A lysine on one of the target's helices stood out at this site: in the starting antibody Fv, acidic side chains met its charge while hydrophobic ones lay against it. The target was an XRE family transcriptional regulator from Eubacteriales.

Target sequence: MSLEKNIARFIKNRGIQLTVISRATGIPYMALYDTFFNEKKERQIRGKELIAVSDFLGINPKEFTDNSDGEGTREK

Starting Fv: VH: EVQLQQSGPELVKPGASVKISCKASGYTSTFNSINWVKQSHGKNLEWIGLIDTEEGKTRYNQKFKGKATLTVDKSSRTAYMELLSLTSEDSAVYYCARSLVVDPQLQVWGAGTTVTVSS VL: DIQMTQTTSSLSASLGDRVTISCRASQDIGYYLHWYQQKPDGTVNLLIFYTNILHSGVPSRFSGSGSGTDYSLTISNLEQEDIATYFCQQTLSYPHTFGGGTKLEIK

Backbone model:
Amino acid sequence: MSLEKNIARFIKNRGIQLTVISRATGIPYMALYDTFFNEKKERQIRGKELIAVSDFLGINPKEFTDNSDGEGTREK
Amino acid sequence: EVQLQQSGPELVKPGASVKISCKASGYTSTFNSINWVKQSHGKNLEWIGLIDTEEGKTRYNQKFKGKATLTVDKSSRTAYMELLSLTSEDSAVYYCARSLVVDPQLQVWGAGTTVTVSS
Amino acid sequence: DIQMTQTTSSLSASLGDRVTISCRASQDIGYYLHWYQQKPDGTVNLLIFYTNILHSGVPSRFSGSGSGTDYSLTISNLEQEDIATYFCQQTLSYPHTFGGGTKLEIK
């Protein structure tokens, strides 16, 4: 699962509204929607956006990669 | 685009139950809920509740607890609403509508299912 | 429950007009206000969500504004296809509730 999909699942599991993230970070709602919840677009999150979203959510983005313990540790 | 296809009109007797369906077609997000909305007399809209289409978790308007039961069949991408102990007050058009689990605005609506309760 | 009021139940206007439809909440609902259009055939479309965000594919002649308890939907340059009933909805708290609707007719 991509970084964006893993963060999307965290957002859903915590019951956090996308509009709350948008207003807190200043990232437009549609950019967040396209990044996290639009399966058709699968927009890649930008570096500044990742920092802002991670700070707001109180998460470490390294823990949300497919290979969170480093390169190749989870390859199957 | 996501489209919601609802089952056809129902004519039912008082005291009976009815089960109406809402099938999703087209591409869909995995983070969606199906909401149900009652429209009485072609005007008043009432939110009945929602169901998370992945987890099956429900939330009901207190007014409709005991009246409506929401379920989902993931394999067929079909949500259901069962209405129990029908009275003439249940005669209405019932819409299903899709929202994200994380946001409540109703992005896509079905065409509605007319339920008519008559003796 | 939060009650939503659309005082104008029916509104008549001419093609090309600017029309404003009002919606009032019984308490502060922040920006948790959405607008829907119901066509005469029963088709329902989301127009605007969270007060002023235009839904994908909705013409830019539709706009929304408001805060606190008072919200508005504005249609500029009215077109024939805008014949519909317009509903507001609050989603700050459960149960989510709708206004009574404003039916728009063209003279």
């Amino acid at each position: 699962m991509s970084l964006e999909k893993n963060i999307a699942r965290f957002i859903k599991n915590r019951g956090i509204q996308l509009t709350v993230i948008s207003r807190a970070t200043g990232i437009p709602y549609m950019a967040l929607y396209d990044t996290f919840f639009n399966e058709k677009k699968e927009r890649q999150i930008r570096g500044k956006e990742l920092i802002a979203v991670s700070d707001f959510l109180g998460i470490n983005p390294k823990e949300f990669t497919d290979n969170s313990d480093g390169e190749g540790t989870r390859e199957k | 685009e996501v489209q919601l296809q609802q089952s056809g009109p129902e004519l039912v007797k008082p005291g009976a139950s009815v089960k109406i369906s809402c099938k999703a077609s087209g591409y869909t997000s995995t983070f969606n809920s199906i909401n149900w909305v009652k429209q009485s007399h072609g005007k008043n809209l009432e939110w009945i509740g929602l169901i998370d289409t992945e987890e099956g978790k429900t939330r009901y308007n207190q007014k409709f607890k005991g009246k409506a039961t929401l379920t989902v069949d993931k394999s067929s991408r079909t949500a259901y609403m069962e209405l129990l102990s029908l009275t003439s007050e249940d005669s209405a058009v019932y819409y299903c509508a899709r929202s994200l689990v994380v946001d409540p605005q109703l992005q896509v609506w079905g065409a509605g299912t007319t339920v008519t309760v008559s003796s | 429950d939060i009650q939503m009021t659309q005082t104008t139940s029916s509104l008549s206007a001419s093609l090309g007009d600017r029309v404003t439809i009002s919606c009032r909440a019984s308490q502060d609902i922040g920006y948790y206000l959405h607008w829907y259009q119901q066509k005469p055939d029963g088709t329902v479309n989301l127009l605007i969500f969270y007060t002023n965000i235009l839904h994908s594919g909705v013409p830019s002649r539709f706009s929304g504004s408001g805060s606190g308890t008072d919200y508005s939907l504005t249609i500029s340059n009215l077109e024939q296809e805008d014949i519909a009933t317009y509903f507001c909805q609050q989603t700050l708290s459960y149960p989510h509730t709708f206004g009574g609707g404003t039916k728009l007719e063209i003279k």

All structures and binding effects here were computed, and none was measured. Binder residues carry H: or L: for the heavy or light chain, target residues have no prefix, and numbering is sequential along each chain.

That lysine, K12, formed salt bridges with H:D52, H:E54 and H:E55 and was flanked by H:F31, H:V101 and H:V102. Elsewhere, Y29 rested against the light chain and hydrogen-bonded to CDR-H3. Each variant was made from the best design so far, called the parent.

## Variant 1: H:27, H:52 and L:31

In the H:Y27->R/H:D52->F/L:Y31->T variant, predicted binding was far weaker than in the parent. H:D52 had paired with K12, L:Y31 had lain against T19 and R23, and H:Y27 had only grazed E39. No reliable pose emerged. Losing a carboxylate beside K12 was a plausible cost, but the edits could not be separated.

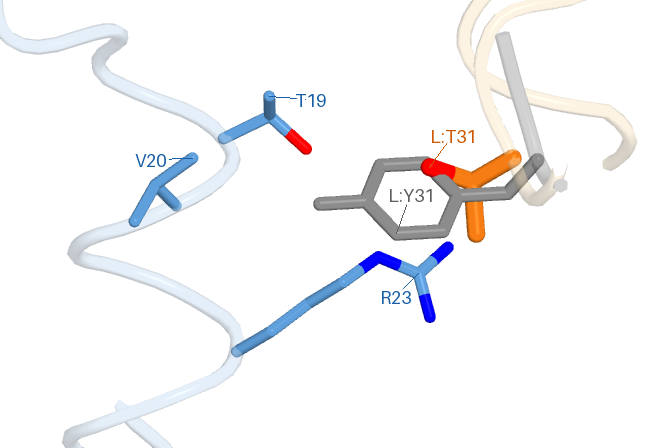
L:Y31->T near T19, V20 and R23, overlaid on the parent's pose, with the old side chain gray, the new one orange and target residues blue. Dashes in these pictures mark polar contacts in a single prediction; the text follows the consensus of the predictions, so the two can differ.

## Variant 2: H:105

The single edit H:Q105->R fell far short of the parent in the prediction. The glutamine had hydrogen-bonded to Y29, and with arginine the complex could not be placed with confidence. A longer, charged side chain probably fitted poorly beside that tyrosine.

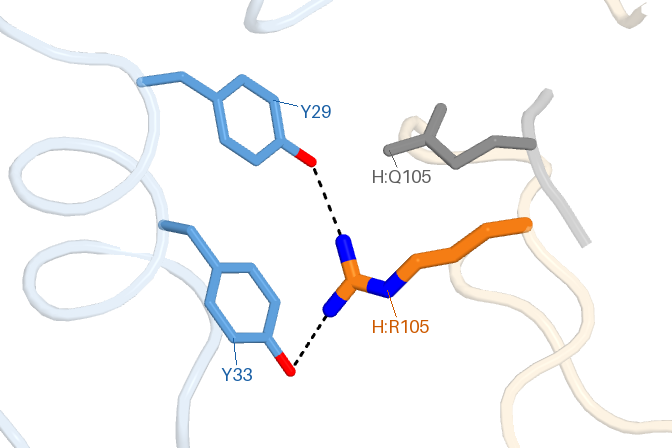
H:Q105->R with target Y29 and Y33.

## Variant 3: H:31, H:102 and L:49

The binder bearing H:F31->Y/H:V102->D/L:F49->Y was predicted to engage the target much less tightly than the parent. H:F31 had contacted A8, R9, K12 and F37, H:V102 had sat against I11, K12 and F37, and L:F49 had met Y29. Every edit added polarity to a packing side chain. Burying aspartate seemed the likeliest penalty, though there was no dependable pose to check.

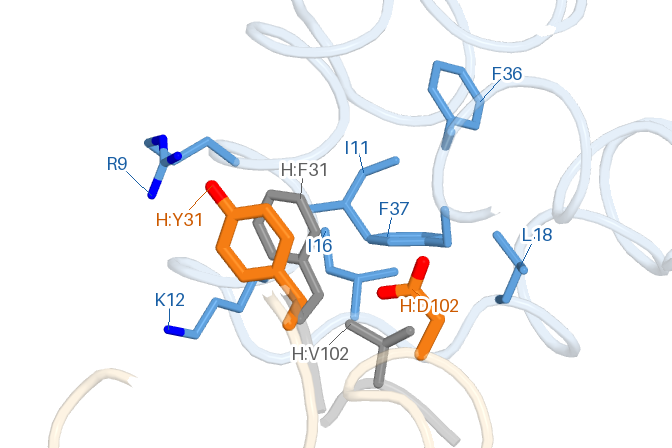
H:V102->D and H:F31->Y overlaid on the parent's pose, near R9, I11, K12 and F37.

## Variant 4: H:100 and L:53

The computed verdict on H:L100->F/L:I53->L was much worse binding. Position H:100 still touched Y33 and F37, and L:53 still touched Y29, so the contacts did not explain the loss. The larger ring or the shifted branch may have spoiled a close fit.

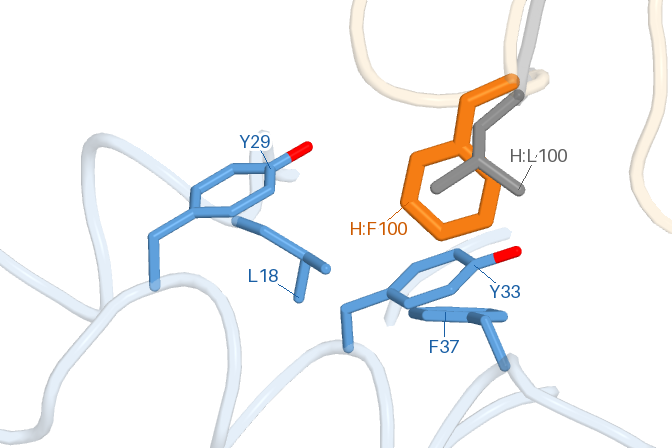
H:L100->F among L18, Y29, Y33 and F37.

## Variant 5: H:29 and H:102

What H:S29->F/H:V102->L produced was tighter predicted binding, and both edits were carried forward. Leucine kept the valine's contact with K12, traded I11 and F37 for G15, I16 and Q17, and made a backbone hydrogen bond to Q17. Next door, H:D103 gained packing with Q17 and a hydrogen bond to the T19 backbone. Position H:29 had no steady contact before or after. Better seating of CDR-H3 along the target loop was the natural reading, although neither edit was tested alone.

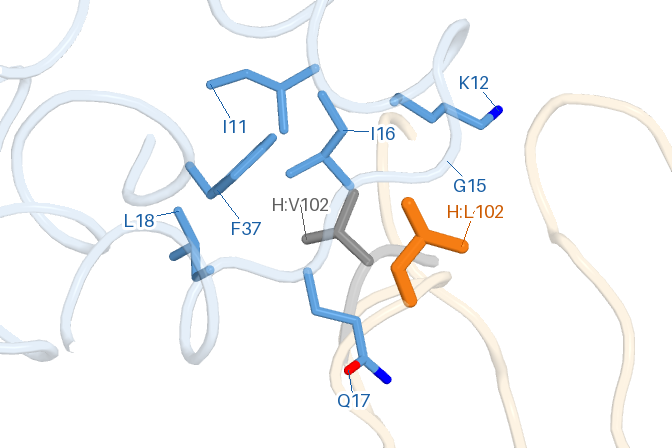
H:V102->L beside I11, K12, F37 and the stretch from G15 to L18.

## Variant 6: H:26, L:32 and L:50

In the H:G26->L/L:Y32->A/L:Y50->K variant, the modelled association was far weaker than in the parent. L:Y32 had hydrogen-bonded to Q17, L:Y50 had covered T19 and Y29, and H:G26 had just brushed K40. The new pose was uncertain. Removing both tyrosines presumably stripped away much of the light chain's contact surface, and replacing glycine may also have strained the heavy-chain backbone.

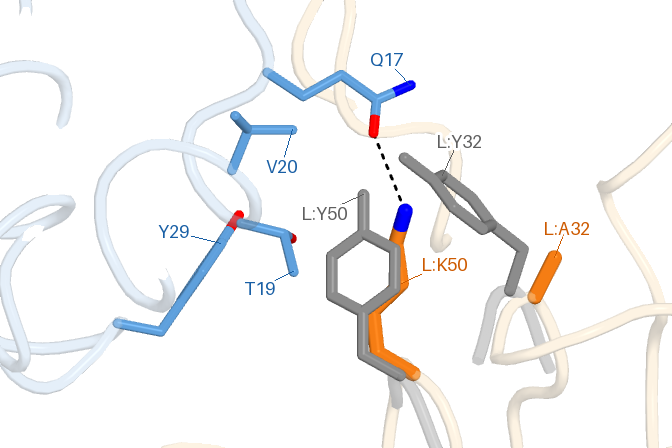
L:Y50->K and L:Y32->A facing Q17, T19, V20 and Y29.

## Variant 7: H:102

Set against the parent, H:L102->S underperformed by a wide margin in predicted binding. Leucine had nestled against K12, G15, I16 and Q17, whereas serine only skimmed these and I11. H:D103 also lost its hydrogen bond to the T19 backbone. This suggested that hydrophobic bulk here both filled space and steadied the neighbouring aspartate.

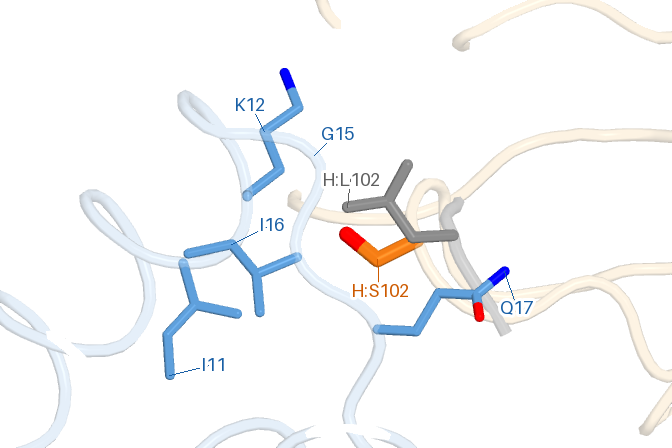
H:L102->S with I11, K12, G15, I16 and Q17.

## Variant 8: L:32

The binder bearing L:Y32->H was predicted to hold the target more tightly than the parent did, and the edit was kept. Tyrosine had hydrogen-bonded to Q17, while histidine scarcely reached it, so the contacts did not account for the gain. Perhaps the smaller ring left more room for Q17, which CDR-H3 now also engaged.

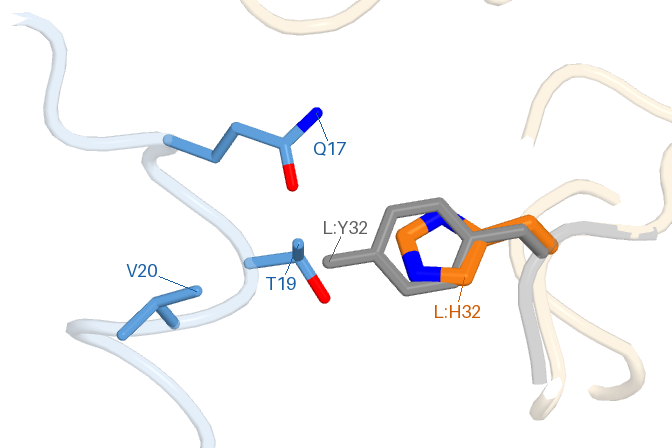
L:Y32->H near Q17, T19 and V20.

## Variant 9: H:53

For H:T53->L, the verdict was a large drop in predicted binding. Neither side chain contacted the target steadily, and the variant even gained packing of H:Y27 with E39 and H:L102 with I11. The contacts offered no explanation, though leucine might have disturbed the CDR-H2 loop that presented the acidic residues.

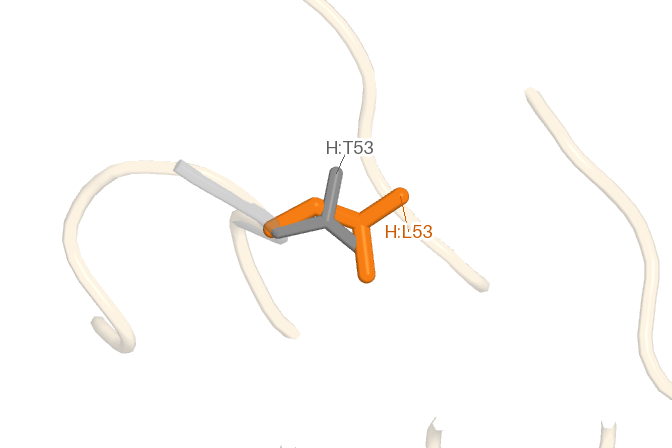
H:T53->L, with no target residue close enough to draw.

## Variant 10: H:103

What came of H:D103->P was far weaker computed binding. The aspartate had lain against Q17, L18 and Y29, hydrogen-bonding to Y29 and to the backbone of L18 and T19. Proline gave no trustworthy pose. Its side chain cannot form hydrogen bonds and its ring restricts the backbone, and either could have unseated the loop.

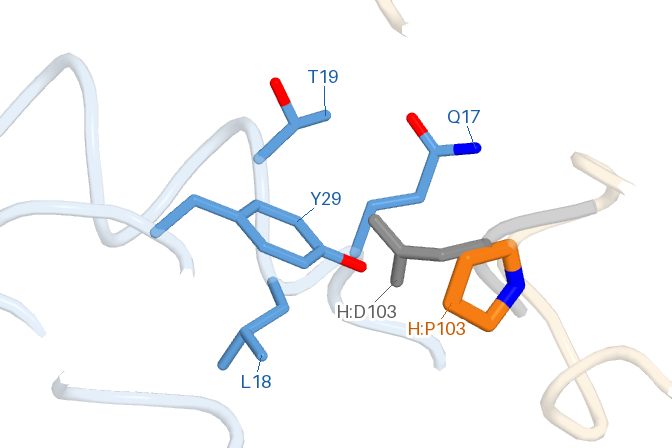
H:D103->P overlaid on the parent's pose, with Q17, L18, T19 and Y29.

## Variant 11: H:28, L:52 and L:96

In the H:T28->S/L:N52->D/L:H96->F variant, predicted binding was stronger than in the parent, and all three edits were retained. Threonine had packed against E39 and hydrogen-bonded to it; serine kept that bond and exchanged the packing for a backbone hydrogen bond. L:Y31 also gained a hydrogen bond to T19. Neither L:52 nor L:96 touched the target consistently, before or after, but indirect effects were possible, so the credit belonged to the set.

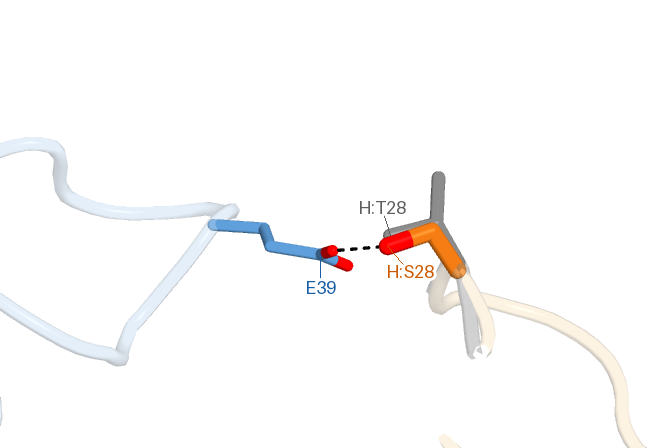
H:T28->S beside target E39.

## Variant 12: H:100, L:49 and L:50

The set H:L100->F/L:F49->V/L:Y50->R stood far below the parent in the calculation. H:L100 had leaned on Y33 and F37, L:F49 on Y29 and M30, and L:Y50 on T19 and Y29. No convincing complex was found. Losing the aromatic surround of Y29 probably hurt, although phenylalanine at H:100 had also appeared in an earlier losing variant.

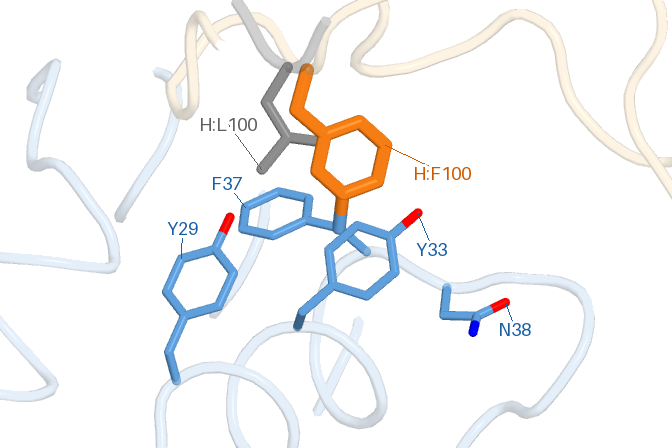
H:L100->F with Y29, Y33, F37 and N38.

## Variant 13: H:52, H:55 and L:50

The binder carrying H:D52->Y/H:E55->W/L:Y50->I gripped the target far less tightly than the parent in the model. Bulky aromatics replaced carboxylates that had paired with K12, and isoleucine replaced the ring against T19 and Y29. The pose was unresolved, and either lost charge pairing or lost packing could have been responsible.

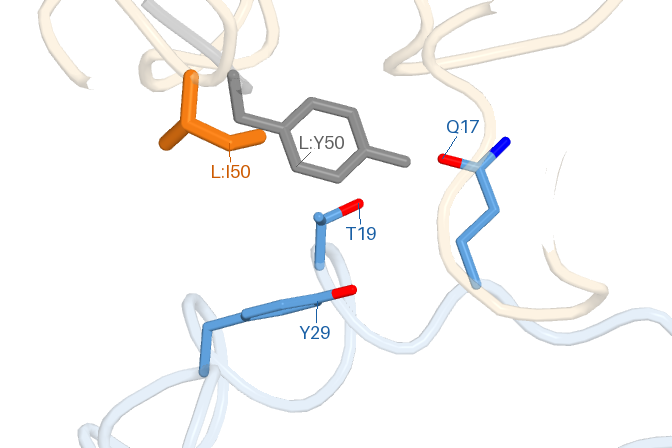
L:Y50->I near Q17, T19 and Y29.

## Variant 14: H:31

The verdict on H:F31->L was that predicted binding worsened sharply. Phenylalanine had spanned A8, R9, K12 and F37, and leucine yielded no reliable placement. Hydrophobicity alone was apparently insufficient on a surface that seemed to suit a broad, flat ring.

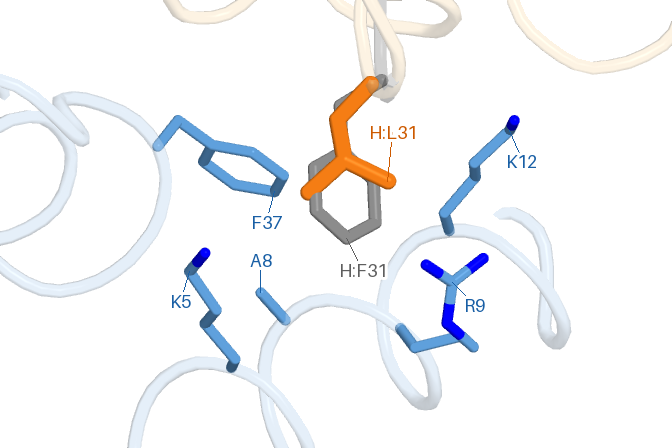
H:F31->L among K5, A8, R9, K12 and F37.

## Variant 15: H:31 and L:31

What H:F31->L/L:Y31->F produced was much weaker predicted binding. The ring against A8, R9, K12 and F37 was again gone, and L:Y31, which had hydrogen-bonded to T19 and packed with T19 and R23, lost its hydroxyl. No firm pose emerged. Since H:F31->L was so damaging alone, the hydroxyl's worth could not be judged.

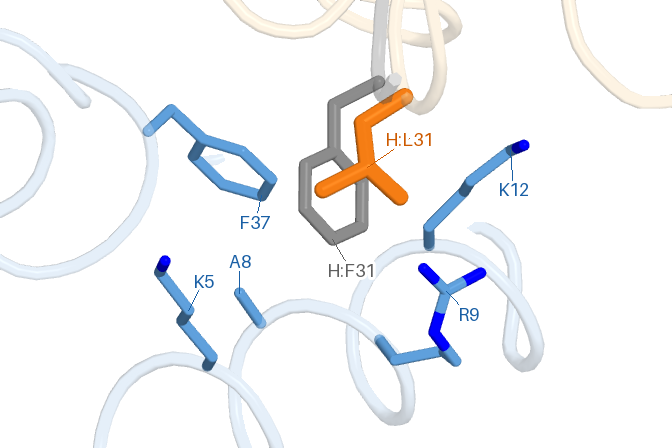
H:F31->L in the paired variant, with K5, A8, R9, K12 and F37.

## The best design and what the target favored

Variant 11 was the best overall, with far better predicted binding than the start. It carried H:T28->S/H:S29->F/H:V102->L/L:Y32->H/L:N52->D/L:H96->F.

Final Fv: VH: EVQLQQSGPELVKPGASVKISCKASGYSFTFNSINWVKQSHGKNLEWIGLIDTEEGKTRYNQKFKGKATLTVDKSSRTAYMELLSLTSEDSAVYYCARSLVLDPQLQVWGAGTTVTVSS VL: DIQMTQTTSSLSASLGDRVTISCRASQDIGYHLHWYQQKPDGTVNLLIFYTDILHSGVPSRFSGSGSGTDYSLTISNLEQEDIATYFCQQTLSYPFTFGGGTKLEIK

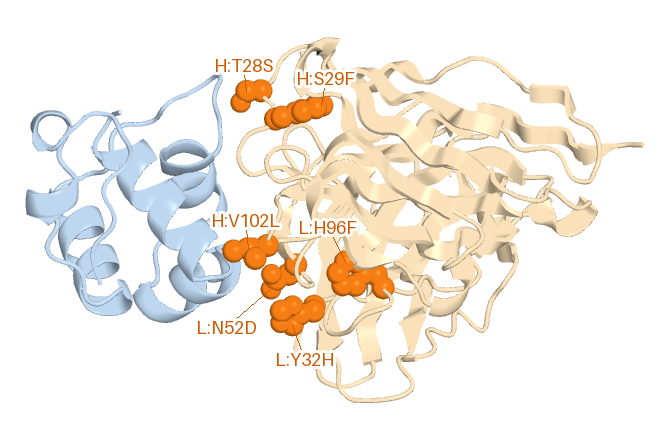
The final complex, with the target pale blue, the binder pale orange and side chains changed from the start as orange spheres.

The predictions favored a CDR-H3 fitted along the target from G15 to T19, with leucine at H:102 for packing, aspartate at H:103 to bond with the backbone and Y29, and glutamine at H:105, also facing Y29. They likewise favored phenylalanine at H:31 against the K12 helix and F37, histidine over tyrosine at L:32, and threonine over leucine at H:53. Single edits supported each of these preferences.

Less directly, contacts and grouped edits pointed to an acidic CDR-H2, with H:D52 and H:E55 on K12 and H:E54 finally on R9. They also pointed to aromatics at L:49 and L:50 around Y29, tyrosine at L:31 by T19, leucine at H:100 against Y33 and F37, and small hydroxyl side chains at H:28 and H:30 for E39.

The changes to avoid, on these predictions, were small polar or charged residues at H:102, proline at H:103, arginine at H:105, leucine at H:31, and combinations that took the acids from K12 or the rings from Y29.